The target was the Mucin-2-like protein from Schistosoma.

Target sequence: MVIFSSYWPISFHFVLSNKKIVSTNYWIDSTIYHQTNNSAIDWDPSYADTTSLNYAVLSKQYCYLIMRTLEKATLTANKQKACTKVVFSPRQILIIWEKRQATSNTTSNVVGGNATIQINSTSTDVINTTDFTNAFTTTYNTSVQSNDTIQLYDIQTGL

Starting binder sequence: DDEEDEEDDEENEKILRLIKKHVRRAIRQYRRHKGNGGRSPQFRQRLRRLLQNIQIFEDDFNDDDEELKRLIREIERLLKQQ

The predicted pose of the binder on its target:
């Protein structure tokens, strides 16, 4: 009748105590386009102001697409993750005018984004840069939806 | 379903409220300056960026939001005047 108490404390304690959690910060950098008209978003200084409406709207959607991609990628889907920082900056692109006034090519500043994604893992399960890049870009390219409002181009990632 | 989904919904509602606040502010500014600086190129560009923000934010349009629909129509009307 008094046989059951010696089994549980040791096994339960051993299982709970063995893992150390490591936070790793990855960055994802891209040029951001409107999906509906397939054009880059023109730069405005307000994108650098984290209190502006322009920043709030674009950063939310940027993090949304990134996190959606990471939830679909097998390598990252089961890990705790957060989009913790977004910085927008101007990126130059060349615009070529077809058969209009052939005075000169036009360069335009458009919005590029750099997001920091924090991923928690065990010390033996940290995702290396190459695996993160491959998982993100492959999954993003297969997860684009027709009703997305922005699209990411020139995607790069790293630590 | 889980807490993370509820937090995402709350952030979306916050951003939607900010969009509406900025649109209402722009319309009030237009009405105060009618015929003067309220239709400047800078003001019109601000209106265009507000529409852009609505489009970027709203990938699943909300048919229940009658105020948002009115605000969008008013911005579009103001942009067509000149």
């Amino acid at each position: 009748m008094v046989i059951f108490s010696s089994y549980w404390p040791i096994s339960f304690h051993f299982v709970l105590s063995n893992k150390k959690i490591v936070s790793t910060n990855y960055w994802i950098d891209s040029t951001i386009y409107h999906q509906t008209n397939n054009s880059a978003i023109d730069w405005d200084p307000s994108y650098a102001d984290t209190t502006s409406l322009n920043y709030a709207v674009l950063s939310k959607q940027y993090c949304y697409l990134i996190m959606r991609t990471l939830e679909k990628a097998t390598l990252t889907a089961n890990k705790q993750k957060a989009c913790t920082k977004v910085v927008f900056s101007p990126r130059q692109i060349l615009i070529i005018w077809e058969k209009r006034q052939a005075t000169s090519n036009t360069t335009s500043n458009v919005v590029g984004g750099n997001a920091t994604i924090q991923i928690n893992s065990t010390s033996t399960d940290v995702i290396n840069t190459t695996d993160f890049t491959n998982a993100f870009t492959t999954t993003y390219n297969t997860s684009v939806q027709s009703n997305d409002t922005i699209q990411l181009y020139d995607i790069q990632t790293g630590l | 379903d889980d807490e993370e989904d509820e937090e995402d919904d709350e952030e979306n509602e916050k951003i939607l409220r900010l969009i509406k606040k900025h649109v209402r502010r722009a319309i009030r500014q237009y009405r105060r300056h009618k015929g003067n600086g309220g239709r400047s190129p800078q003001f019109r560009q601000r209106l265009r960026r507000l529409l852009q923000n609505i489009q970027i934010f709203e990938d699943d349009f909300n048919d229940d939001d009658e105020e948002l629909k009115r605000l969008i129509r008013e911005i579009e009307r103001l942009l067509k005047q000149q």

All structures were generated by modelling, and all effects on binding were predicted from them rather than measured.

## Variant 1

The D5T/K14R variant's predicted affinity sank below that of the starting design, which remained the incumbent. Binder residues D5 and K14, both in helix 1, had made no stable contact with the target. The variant could not be placed reliably, so contacts did not explain the decline.

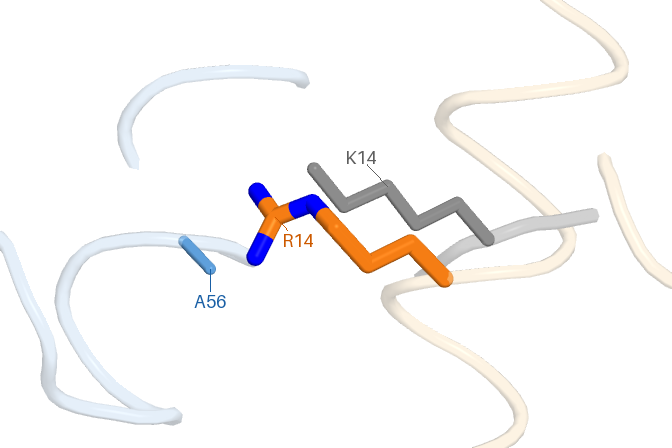
Binder mutation K14R near target A56, with the old side chain in gray, the new one in orange and the target in blue. These views use one predicted model apiece and draw its polar contacts as dashes; the text counts only contacts that most of the models share.

## Variant 2

The computed effect of K14R/I56V on binding, judged against the incumbent, was a reduction. Binder K14 lay outside the interface, whereas I56, in helix 2, rested against target H34, V57, Q61 and I150 and formed a backbone hydrogen bond with target T149. The smaller valine may have filled this site less well, but no dependable pose emerged and I56V was not tested alone.

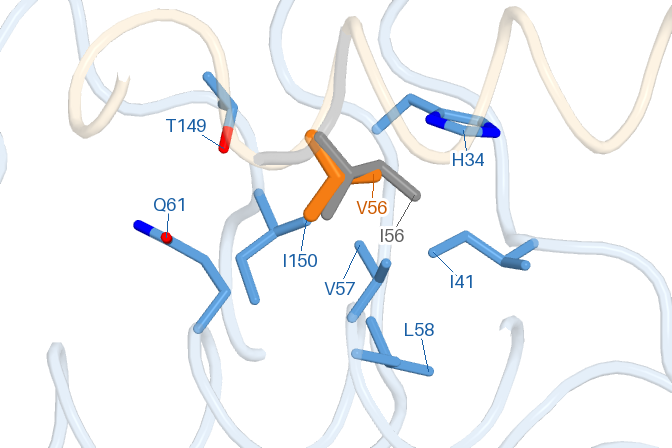
Binder mutation I56V, overlaid on the earlier pose, among target H34, V57, Q61, T149 and I150.

## Variant 3

Under R49E/I56V, interaction with the target was predicted to be disfavoured. Binder R49, in helix 2, had formed a salt bridge with target D44, and a glutamate there would be expected to repel that aspartate. The shortening of binder I56 could also have contributed, and the new contacts were unresolved.

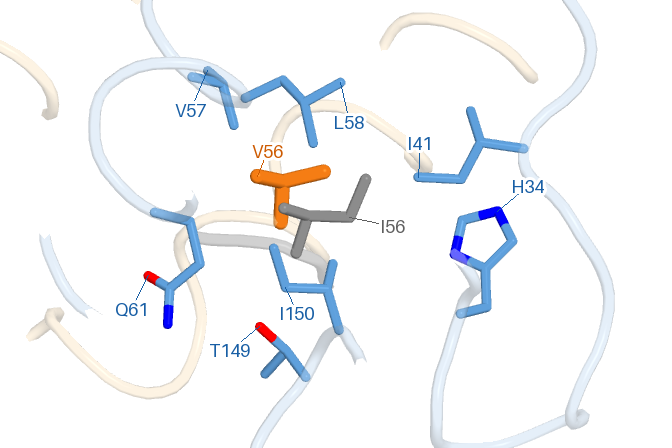
Binder mutation I56V, superimposed on the earlier pose, with target H34, I41, V57, L58 and Q61.

## Variant 4

With K14R applied alone, modelled binding was reduced. The mutation preserved the positive charge at a helix 1 position with no persistent target contact, yet the binder's placement became uncertain. Contacts offered no explanation, but the result suggested that K14R had contributed to the declines of variants 1 and 2.

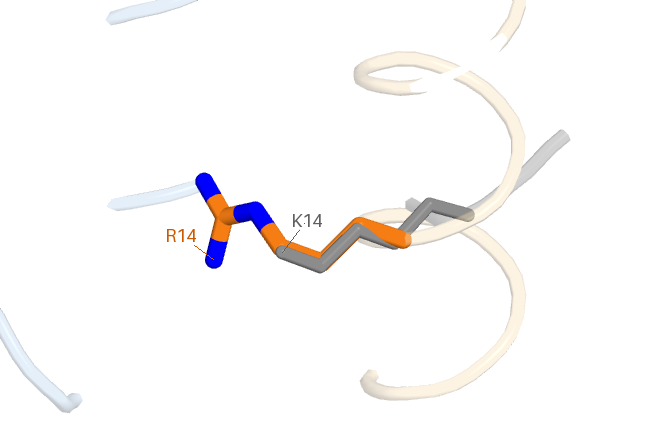
Binder mutation K14R, with no target residue close enough to be drawn.

## Variant 5

The E4P variant was impaired in predicted binding. Binder E4, near the start of helix 1, had not engaged the target, and the variant gave no trustworthy pose. Proline restricts the backbone and might have altered the first turn of the helix.

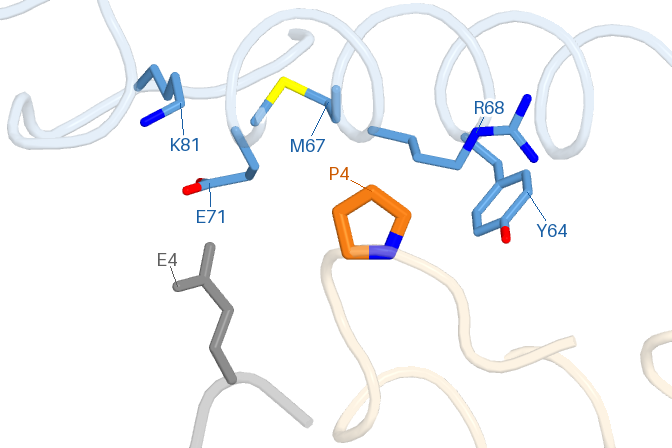
Binder mutation E4P, overlaid on the earlier pose, with target Y64, M67, R68, E71 and K81.

## Variant 6

The computed affinity of F57I/E58P fell below the incumbent's. In binder helix 2, F57 had only grazed target V57, and E58 had no regular partner. No clear binding mode was found. Proline lacks the amide hydrogen needed within a helix and may have distorted the segment bearing binder I56, although loss of the aromatic ring could also have mattered.

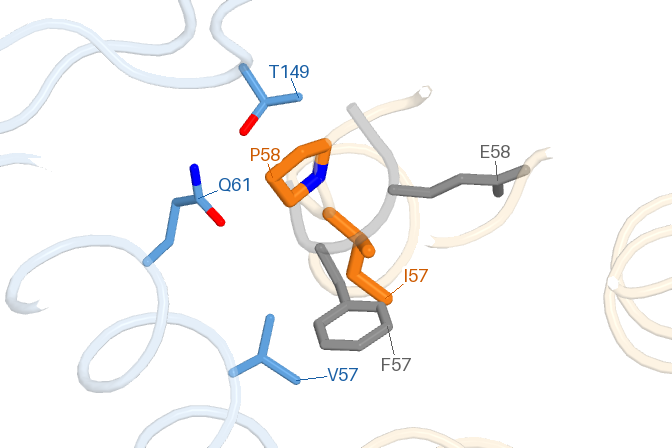
Binder mutations F57I/E58P, placed on the earlier pose, with target V57, Q61 and T149.

## Variant 7

The predicted effect of H22Q/N36D was a reduction in binding. Binder H22, in helix 1, had leaned on target L53, while the loop residue N36 made no lasting contact. A flexible glutamine may have covered the leucine less well than the histidine ring, but the pose was too uncertain to confirm this.

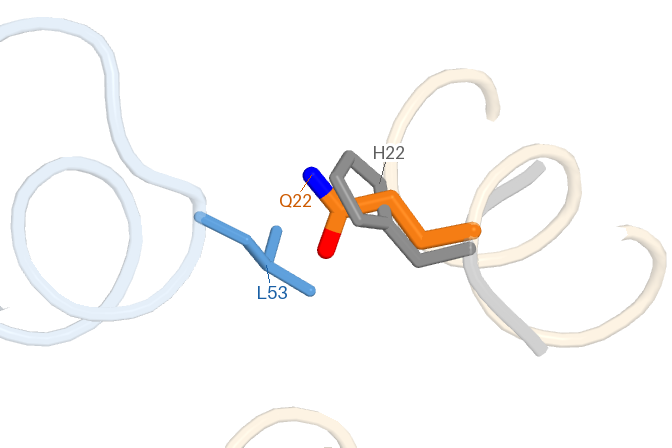
Binder mutation H22Q, overlaid on the earlier pose, beside target L53.

## Variant 8

Under I15Y/D60L, the modelled interaction was disfavoured. Binder I15, in helix 1, had lain against target K60, and binder D60, in helix 2, had no stable contact. The variant's contacts could not be assigned. Tyrosine may have been too bulky, or removing an acid may have lessened attraction to the target lysine.

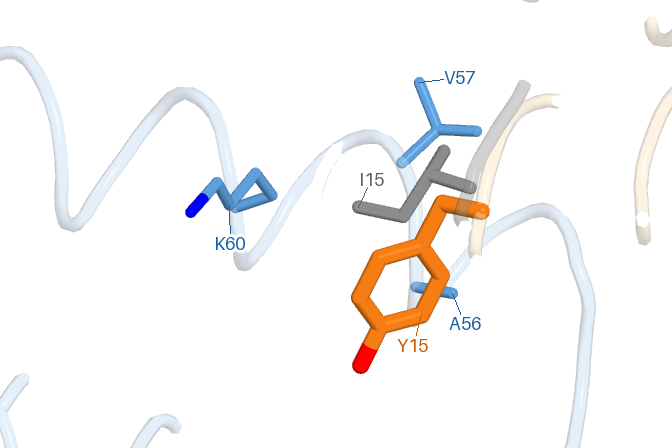
Binder mutation I15Y, superimposed on the earlier pose, with target A56, V57 and K60.

## Variant 9

With L18A/Q52M applied, binding was predicted to weaken, and the starting design remained the incumbent. Binder L18, in helix 1, had brushed target L53, and binder Q52, in helix 2, had touched and hydrogen-bonded to target H34. Alanine removed hydrophobic surface and methionine removed the amide, but without a reliable pose or separate tests neither could be blamed.

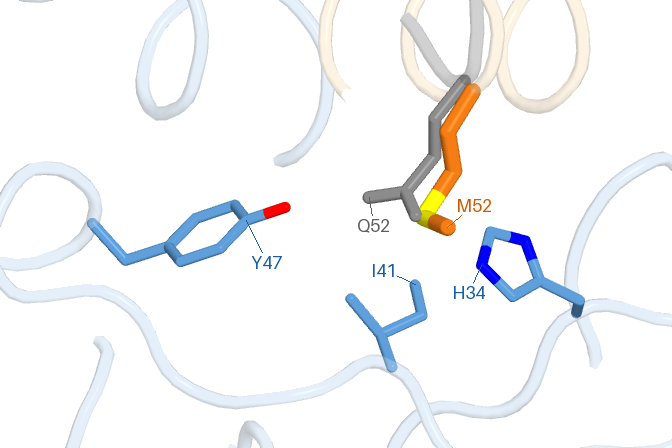
Binder mutation Q52M, placed on the earlier pose, with target H34, I41 and Y47.

## Variant 10

The L68M variant was improved in predicted binding and became the incumbent. Neither leucine nor methionine at this position in binder helix 3 made steady contact with the target. The benefit was therefore presumably indirect, perhaps arising from the way the binder's helices fitted together.

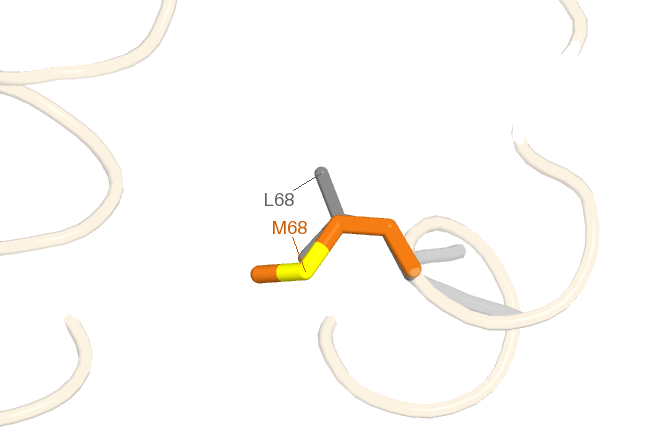
Binder mutation L68M, with no target residue within drawing range.

## Variant 11

The predicted affinity of K14R/Q52L/D64Q rose above the incumbent's, and all three mutations were carried forward. Binder Q52 had hydrogen-bonded to target H34 and Y47; leucine gave up those bonds but still lay against H34, while binder I56 lost its contact with that histidine. Binder positions 14 and 64, the latter in a loop, stayed out of the interface.

A nonpolar side chain may have suited the rings of this target patch. Because K14R alone had been unfavourable in the starting design, Q52L or D64Q seemed the likelier source of the gain, though neither was isolated.

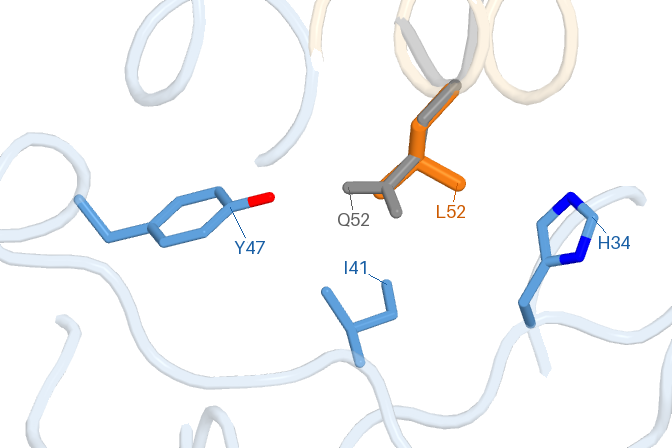
Binder mutation Q52L with target H34, I41 and Y47.

## Variant 12

The computed effect of I56L/D59T was roughly neutral, and the incumbent was retained. Binder I56 had contacted target V57, Q61 and I150. Leucine instead lay against target V57 and T149, kept the backbone hydrogen bond to T149 and added one to Q61. Binder residue 59, also in helix 2, only skimmed target N147 and T149 in either form. The site appeared to tolerate a differently branched side chain of equal size.

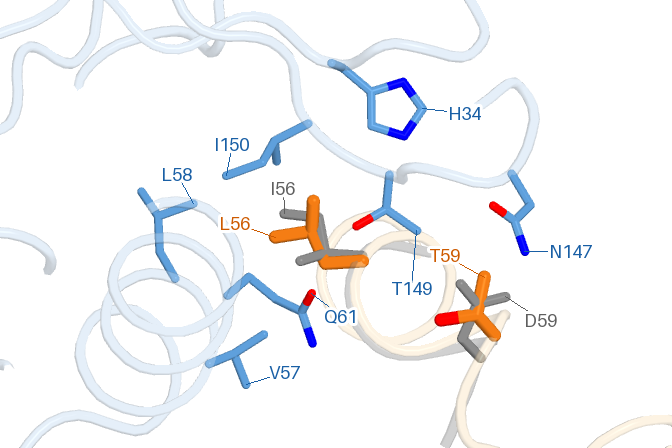
Binder mutations I56L/D59T with target V57, Q61, N147, T149 and I150.

## Variant 13

Under E13A/D63P, interaction was predicted to be favoured, and this variant became the incumbent. Neither position engaged the target before or after, but contacts shifted elsewhere. Binder R49, L52 and I56 gained contacts with target Y47, I41 and T149, respectively, while target K60 lost its salt bridge to binder D8 and its packing with binder E11 and I15. Helix-favouring alanine in helix 1 and rigid proline in the loop may have adjusted the scaffold so that helix 2 sat more snugly.

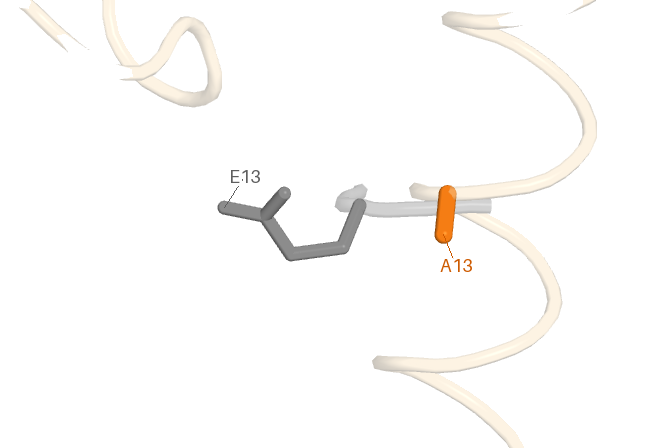
Binder mutation E13A, with no target residue near enough to show.

## Variant 14

With N12E/I15M applied, modelled binding was greatly reduced. In binder helix 1, N12 had hydrogen-bonded to target K60, and I15 had rested on target A56. Although glutamate could in principle pair with the lysine, the variant had no well-defined pose. The longer, more flexible side chains may have fitted this patch poorly, but their effects were not separated.

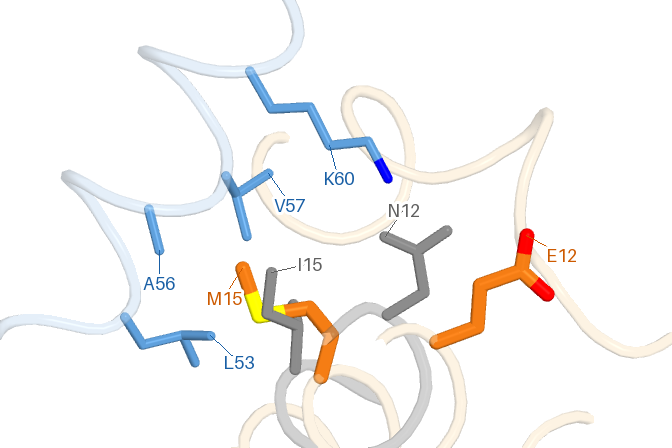
Binder mutations N12E/I15M, overlaid on the earlier pose, with target L53, A56, V57 and K60.

## Variant 15

The computed affinity of I27V/E76K exceeded the incumbent's, and both mutations were kept. Binder positions 27, in helix 1, and 76, in helix 3, had no lasting target contact in either form, but the salt bridge between binder D8 and target K60 returned. A change in internal packing or charge distribution may have repositioned helix 1.

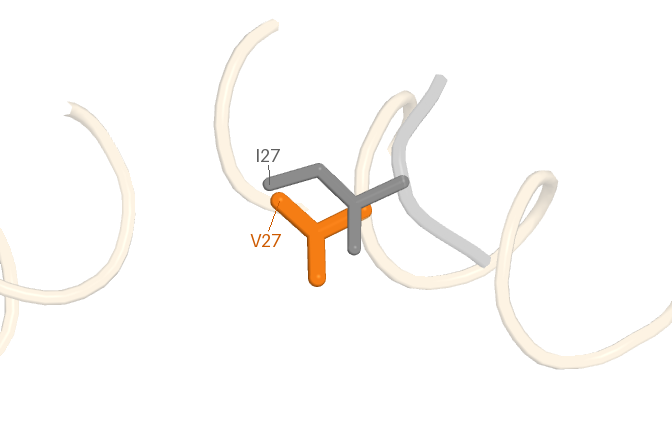
Binder mutation I27V, with no target residue close enough to appear.

## Variant 16

The predicted effect of H22Q/I56V/D60E was a large reduction in binding, and the incumbent stood. Binder Q22 still met target L53, binder V56 still met target V57, Q61 and T149, and binder position 60 remained unengaged. The unchanged partners did not explain the loss. Looser packing was one possibility, consistent with the declines of the earlier variants containing H22Q or I56V.

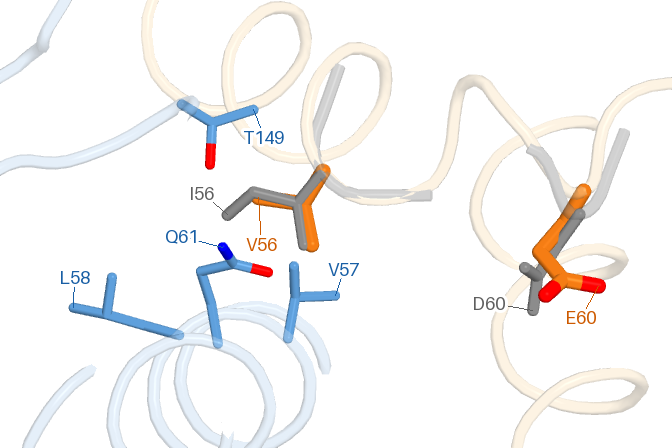
Binder mutations I56V/D60E with target V57, L58, Q61 and T149.

## Final design and target preferences

Variant 15 was the best design overall and carried E13A/K14R/I27V/Q52L/D63P/D64Q/L68M/E76K. Its predicted binding was far better than that of the starting design, and its interface was modelled with confidence.

Final binder sequence: DDEEDEEDDEENARILRLIKKHVRRAVRQYRRHKGNGGRSPQFRQRLRRLLLNIQIFEDDFNPQDEEMKRLIREIKRLLKQQ

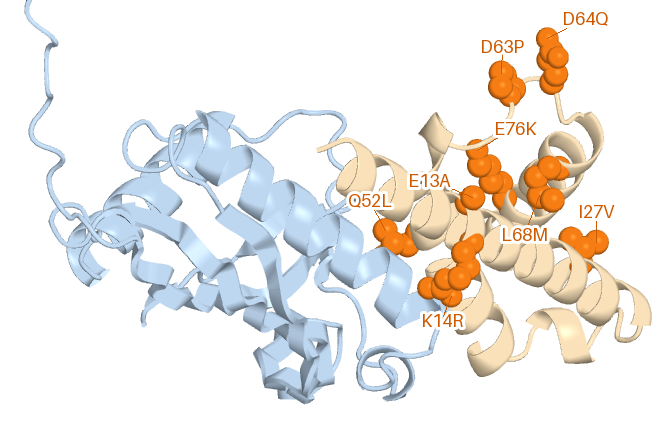
The final complex, with the target in pale blue, the binder in pale orange and the side chains that differ from the start as orange spheres.

The predictions favoured a largely hydrophobic face, formed by binder helices 1 and 2, laid over the helical target residues L53, A56 and V57. Binder L18, I19 and H22 covered target L53, binder I15 met target A56, and binder I19, N53, I56 and F57 surrounded target V57. Leucine at binder position 52 suited target H34 and I41, and position 56 accepted isoleucine or leucine.

Polar contacts completed the modelled interface. They pointed to a basic side chain at binder position 49 for target D44 and an amide at binder position 53 for target N54. Target K60 was met by an acid at binder position 8, a short hydrogen-bonding side chain at position 12 and the ring of F57.

The predictions disfavoured variants that shortened binder I56 to valine, reversed the charge of R49, replaced N12, I15, L18 or H22, or put proline in a helix, although most of these mutations were tested only in combination. Of the retained mutations, only Q52L contacted the target. The computed results thus favoured preserving the binding face while varying the loops and supporting positions, where even conservative substitutions could help or harm.